# A helical minibinder against UPF0102 protein GPY61_04080

The starting design is a 73-residue minibinder of three helices, the first two of which lie against the target, UPF0102 protein GPY61_04080 from Pseudomonadota. All structures and outcomes here are computed predictions, plausible but untested by experiment.

Target sequence: MWPTRLSRKQEQGRAWEDVALAHLERHGLVLVEANFQCKLGEIDLILRDGATLVFVEVRQRAAGAPVSAAESISPAKIRRIIRAAQFYLQRFNRLPPCRIDVVAIDGNHVEWLRNAIEV

Starting binder sequence: SEEELREVIEILKDLAVDYLREYKRGEVSEIRYQNFLNFLREILREDGGVSDEEEVDRYVEEIVRIVDEYINQ

Computed backbone of the complex, before any changes:
């Protein structure tokens, strides 16, 4: 259930998450949860790729920005993603195989970087 | 640093509140509970900078004790 009142920035961010989700779903991934948040960090999308649990960071590149916005994720942001994923995994009796992907969006182009953040 | 460790401990206490409540309700298996304690240890080592395993264990025990007291109020 999505919040009904969002700022313009939050609404734009969710639009890009929807684009990323649609892209991943076309490639056979199945949504588990969106916008997982805890005190350690946040995960934009959580999906399954078969037996593998996939944590996804969605990034939007401003028009005219340098290439590789996905490669520009700050160390602090990377740590928050990893910690949130680790905390999410505590719900399982047996740790599933998992990875962390990045989806970078530049207007009409979606770039999906598999296993872009190594844990 | 000591300040970073204090911040880590406060975050871990906050995370543990809901988890320990669920555990006490029987919603979390013993295996999951032990995995959660190991997660706390890992965060204390890596983010808290605690290298001594006995000290890590002491911090985890203190976190659980404080949160358990909080929940029972």
């Amino acid at each position: 259930m999505w919040p009904t009142r969002l700022s313009r920035k939050q609404e734009q961010g969710r639009a890009w998450e929807d684009v990323a989700l649609a892209h991943l779903e076309r490639h056979g991934l199945v949504l588990v949860e969106a916008n997982f948040q805890c005190k350690l960090g946040e995960i934009d999308l959580i999906l399954r790729d078969g037996a593998t649990l996939v944590f996804v960071e969605v990034r939007q590149r401003a028009a005219g920005a340098p290439v590789s916005a996905a490669e520009s994720i700050s160390p602090a942001k990377i740590r928050r993603i990893i910690r949130a994923a680790q905390f999410y995994l505590q719900r399982f009796n047996r740790l599933p195989p998992c990875r962390i992907d990045v989806v970078a969006i530049d207007g009409n182009h979606v770039e999906w970087l598999r296993n872009a953040i190594e844990v | 640093s000591e300040e970073e460790l204090r911040e880590v401990i406060e975050i871990l206490k906050d995370l543990a509140v809901d988890y320990l409540r669920e555990y006490k309700r029987g919603e979390v298996s013993e295996i999951r509970y032990q995995n959660f304690l190991n997660f706390l240890r890992e965060i204390l080592r890596e983010d808290g900078g605690v290298s001594d395993e006995e000290e890590v264990d002491r911090y985890v025990e203190e976190i659980v004790r404080i949160v358990d007291e909080y929940i029972n109020q």

The target offers a helix carrying R79, R83, Q86, F87, Q90 and R91, flanked by loop residues K39 and L40 on one side and followed by F92 and N93. The binder's second helix runs along this surface. In the middle, its F39 sits among target L40, Q86, F87 and Q90, with binder F36 against Q90 and binder I43 against R83. At one end, binder E46 and D47 form salt bridges with target R83, and D47 also reaches R79. At the other, binder R32 lies along target R91, F92 and N93.

From the first helix, binder I11, D14 and L15 cover the target's K39 and L40, with L15 also meeting F87, while binder Y19 hydrogen-bonds to the backbone of target Q90. Each design below is made from, and compared with, the best one so far, called the reference.

## 1. S29P

S29P gives a predicted gain and is carried forward. The serine, in the loop before the binder's second helix, hydrogen-bonds to target N93. Proline cannot make that bond but rests against the same residue, and binder R32 now supplies a hydrogen bond to N93. A stiffer loop may help present the arginine to this end of the site.

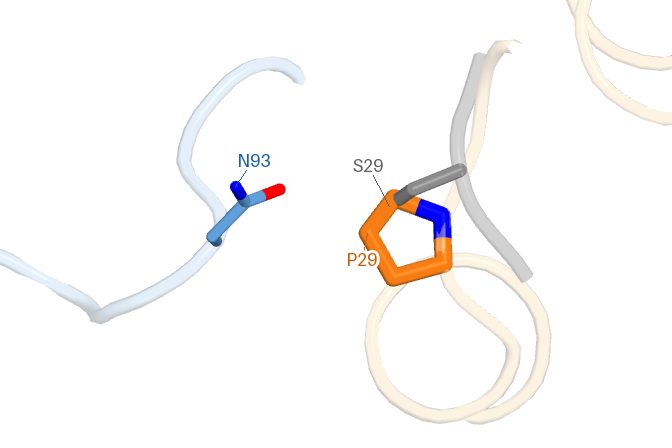
S29P beside target N93, with the old side chain in gray, the new one in orange and the target in blue. In every panel, a dashed line is a polar contact in that particular model; some don't hold up in repeat predictions, and the text doesn't count them.

## 2. F39N

With F39N, the predicted loss is large. The phenylalanine fills the space among target L40, Q86, F87 and Q90, and with asparagine there the binder cannot be placed reliably. A short polar amide is presumably a poor substitute for a broad hydrophobic ring beside a leucine and another phenylalanine.

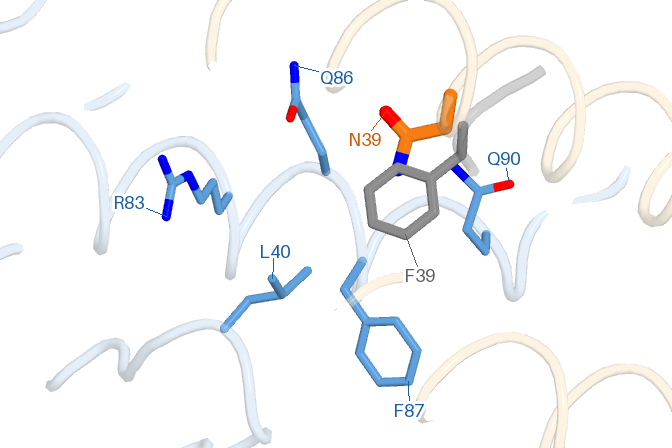
F39N among target L40, R83, Q86, F87 and Q90.

## 3. F39L

F39L comes out as a predicted loss. Leucine still meets target Q86 and F87 but no longer reaches L40 or Q90. Its surroundings adjust: binder Y19 and F36 pick up target F87 and binder I43 picks up L40, while binder I11 leaves K39 and L40, and binder R32 loses its hydrogen bond to N93. Hydrophobic character seems enough to preserve an interface, but the smaller, branched side chain apparently cannot span the site as the ring does.

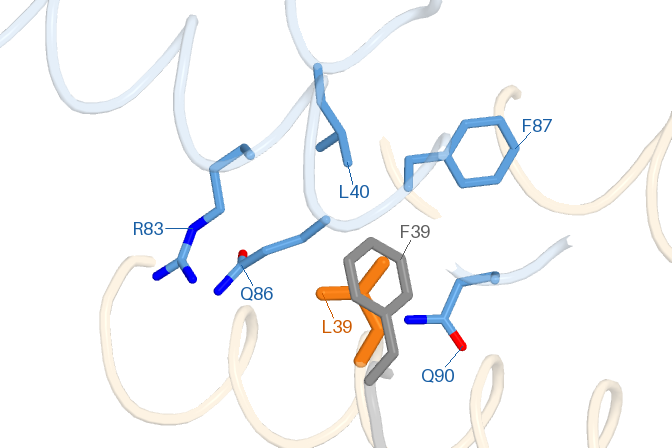
F39L with target L40, R83, Q86, F87 and Q90 around it.

## 4. I31Y+F39W+I43E+D47S

The combination I31Y+F39W+I43E+D47S brings a large predicted loss, and the binder's position becomes uncertain. Binder I31 has no steady partner in the reference, but the other changes enlarge the central ring, put a charge where isoleucine leans on target R83, and remove a salt bridge to that arginine. Any of these could hurt, and their effects cannot be separated here.

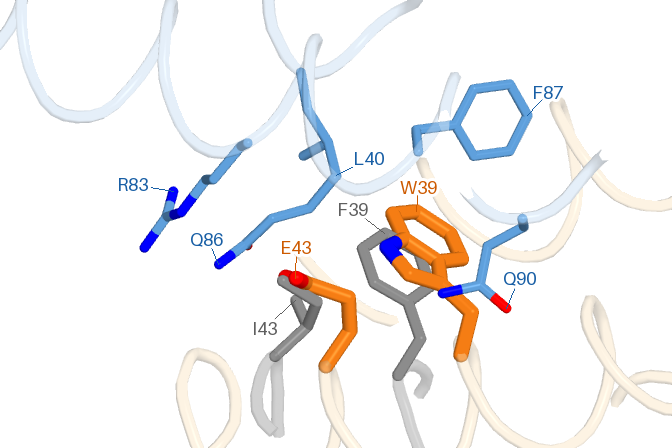
F39W and I43E near target L40, R83, Q86, F87 and Q90.

## 5. R32N+F39M+E42T+D47W

R32N+F39M+E42T+D47W also produces a large predicted loss, with no dependable arrangement of the complex. In the reference, binder R32 holds target F92 and N93, F39 occupies the centre, E42 grazes target R83 and Q86, and D47 pairs with R83. Disturbing the middle and both ends of the helix together probably leaves too little to anchor it, though no single change can be blamed.

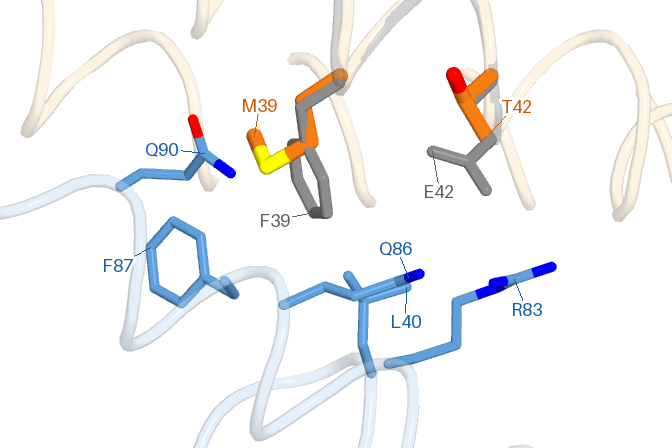
F39M and E42T, superimposed on the reference's pose, with target L40, R83, Q86, F87 and Q90.

## 6. E46W

For E46W, the result is a predicted loss. The glutamate lies against target R83 and forms a salt bridge with it, whereas tryptophan only brushes R79 and R83. An indole can stack on an arginine, but such light contact seems a poor exchange for an opposite charge on this basic patch.

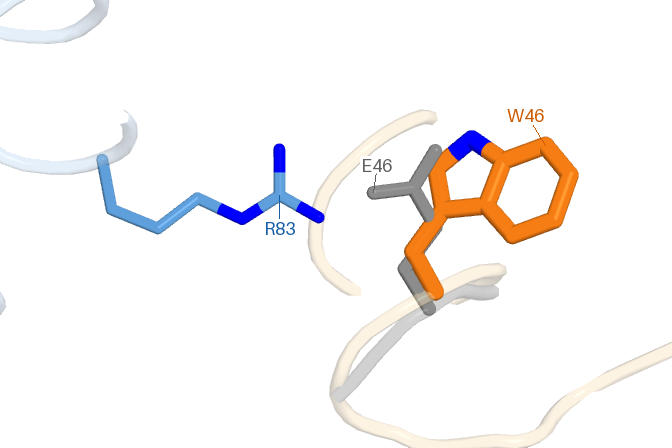
E46W next to target R83.

## 7. D14A

D14A, on the first helix, leads to a predicted loss. Both aspartate and alanine touch target K39, so the contacts alone do not explain the difference. One possibility is that a negative charge near the lysine helps even without a defined salt bridge.

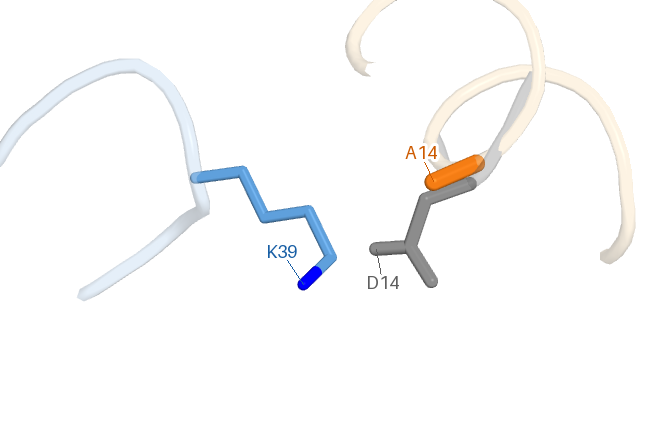
D14A alongside target K39.

## 8. D14Y+F39W+E46A+D47G

Together, D14Y+F39W+E46A+D47G cause a large predicted loss, and no trustworthy binding mode emerges. The binder gives up the acid beside target K39 and the acids paired with target R83, while taking a bulkier ring at the centre. The result agrees with the single changes at positions 14 and 46, but it does not tell us what tryptophan at 39 would do alone.

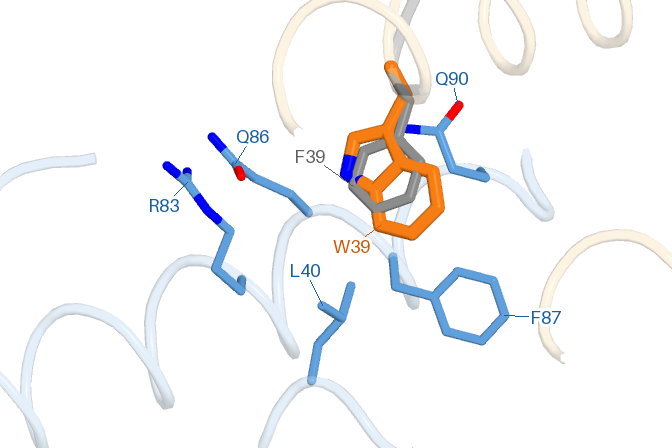
F39W, overlaid on the reference's pose, amid target L40, R83, Q86, F87 and Q90.

## 9. N35T

N35T registers as a predicted loss. Either side chain makes only glancing contact with target Q90, which offers no clear explanation. Position 35 lies within the binder's second helix, and a side chain branched at its beta carbon may fit that local geometry less well.

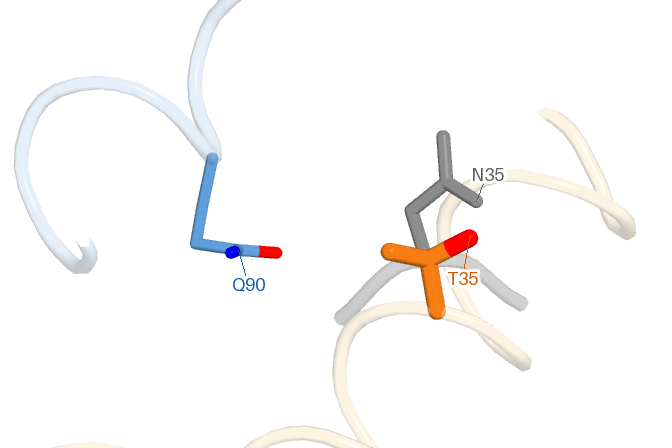
N35T close to target Q90.

## 10. I11V+P29I+F39N+E42D

With I11V+P29I+F39N+E42D there is a large predicted loss, and the binder has no well-defined placement. The changes shorten the side chain facing target K39 and L40, replace the proline beside N93, remove the central ring and shorten a peripheral acid. F39N alone already gives a large loss, so it could account for this one, leaving the other changes unjudged.

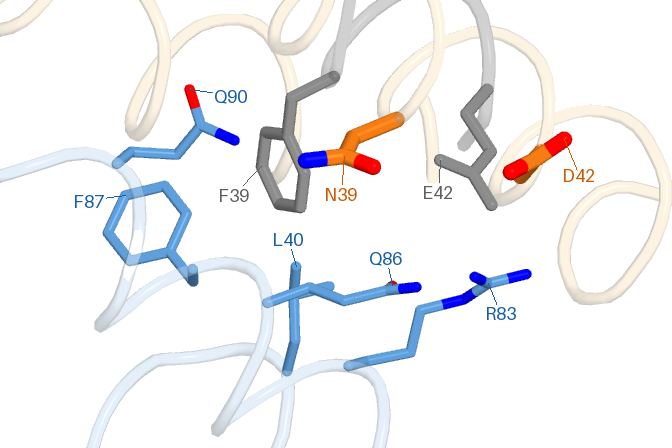
F39N and E42D facing target L40, R83, Q86, F87 and Q90.

## 11. I43Q

The single change I43Q is enough for a large predicted loss. Binder I43 sits one helical turn from F39 and leans on target R83, and with glutamine in its place the docking becomes unreliable. Arginine has a long aliphatic stem beneath its charged tip, and isoleucine probably suits that stem while extending the nonpolar surface around F39. A flexible polar side chain would do both jobs less well.

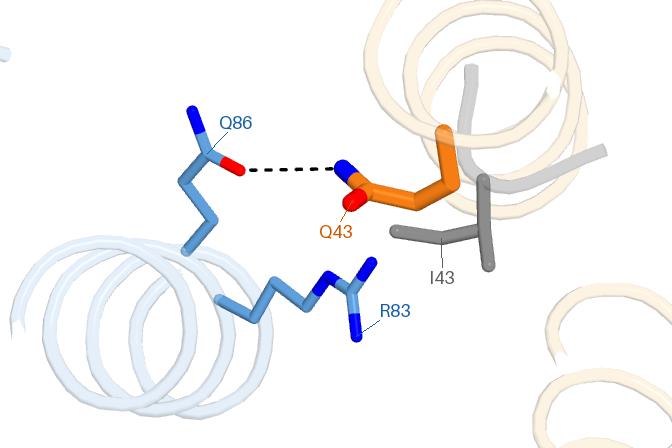
I43Q opposite target R83 and Q86.

## 12. Y19M

Y19M yields a predicted gain and joins S29P in the reference. The tyrosine rests on target Q90 and hydrogen-bonds to its backbone, while methionine only skims that residue. Reduced contact does not by itself explain an improvement. Perhaps the flexible side chain lets the helices settle more comfortably, and in any case the tyrosine's hydrogen bond appears dispensable.

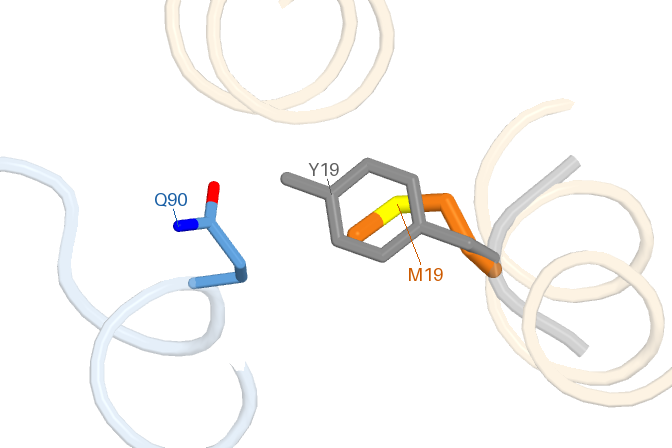
Y19M beside target Q90.

## 13. F39Y

F39Y adds just a hydroxyl, yet the predicted loss is large. Tyrosine keeps the contacts with target L40, Q86, F87 and Q90 and adds a hydrogen bond to the backbone of R83. Binder P29 and I43 also gain contact with target N93 and L40, respectively. None of this accounts for the loss, but burying a hydroxyl may cost more in lost hydration than its new bond repays.

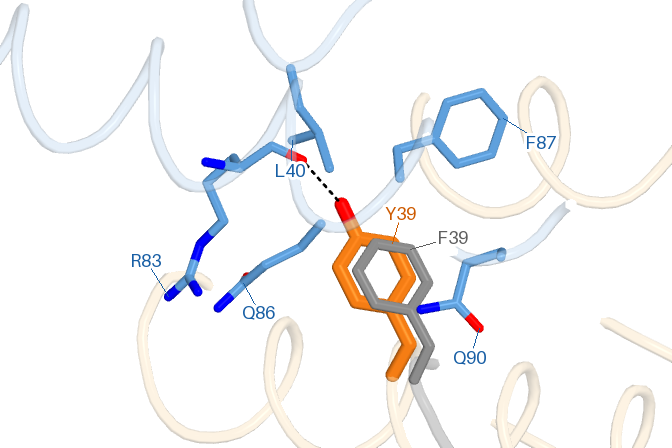
F39Y surrounded by target L40, R83, Q86, F87 and Q90.

## 14. D47G

D47G results in a predicted loss. The aspartate's salt bridge to target R83 disappears, and glycine retains only marginal contact. Losing the charge pair is the simplest reading, although glycine may also loosen the end of the binder's second helix.

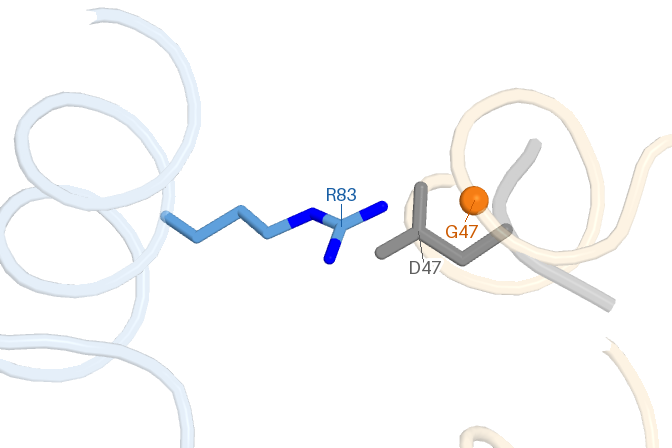
D47G near target R83.

## 15. P29V

P29V leaves the prediction essentially unchanged, so the reference keeps proline. In this background, proline and valine both make only faint contact with target N93. Binder R32 loses its contact with target F92 at no evident cost, and the loop does not seem to require proline specifically.

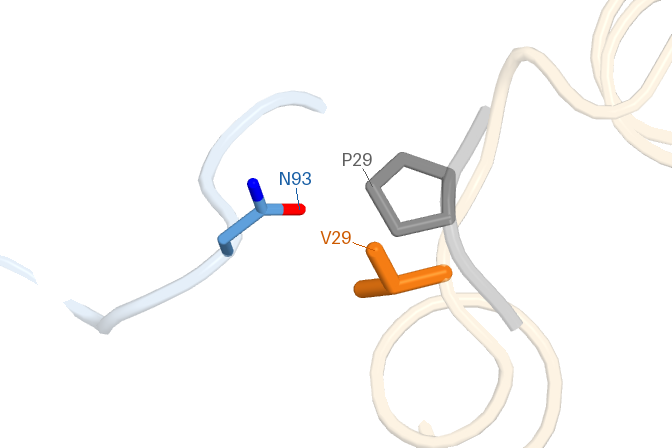
P29V next to target N93.

## 16. I31E+V60L+I66T+N72S

I31E+V60L+I66T+N72S delivers a predicted gain, and all four changes are kept. Position 31 is on the binder's second helix and the rest are on the third, and none contacts the target steadily before or after. Elsewhere, binder P29 settles against target N93 and binder I43 reaches target L40. The benefit is probably indirect, through helix packing or extra negative charge near a basic site, and cannot be assigned to any one change.

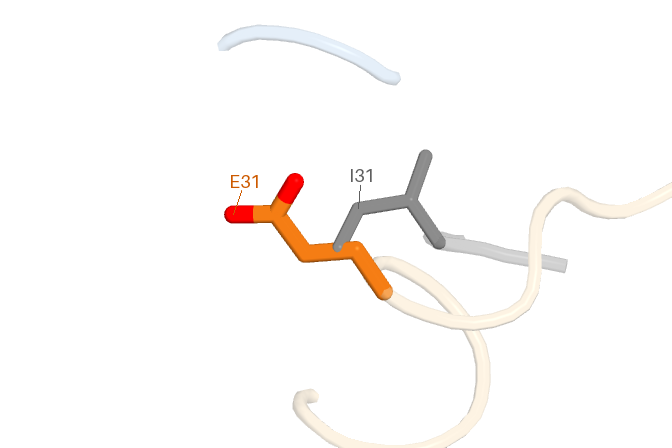
I31E, with no target residue near enough to be drawn.

## The final design

The best design is the sixteenth, which carries Y19M+S29P+I31E+V60L+I66T+N72S. It shows a large predicted gain over the start, and its interface is modelled with confidence.

Final binder sequence: SEEELREVIEILKDLAVDMLREYKRGEVPEERYQNFLNFLREILREDGGVSDEEEVDRYLEEIVRTVDEYISQ

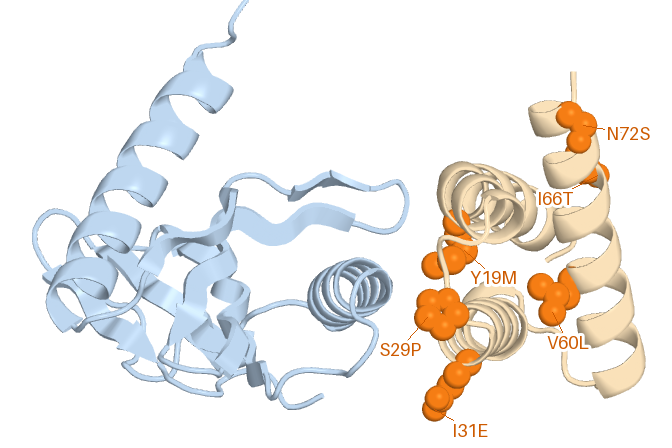
The whole final complex, with the target in pale blue, the binder in pale orange and the side chains that differ from the start as orange spheres.

## What this target wants from a binder

The predictions favor a nonpolar centre built on phenylalanine at binder position 39, set among target L40, Q86, F87 and Q90, with isoleucine at 43 against L40 and R83. Around it they favor acids, with binder E46 and D47 pairing with target R83 and binder D14 beside target K39. Binder I11, L15 and F36 extend the hydrophobic face, and R32 ties into the target from Q90 to N93, although none of these is changed in isolation. There is more freedom at the rim, where methionine is preferred to tyrosine at 19 and either proline or valine serves at 29.

The changes to avoid are a smaller or more polar side chain at 39, even one as similar as tyrosine, a polar replacement at 43, removal of those acids, and threonine at 35. An added hydrogen bond is a poor guide on its own, since predicted binding improves when position 19 gives one up and falls sharply when position 39 acquires one.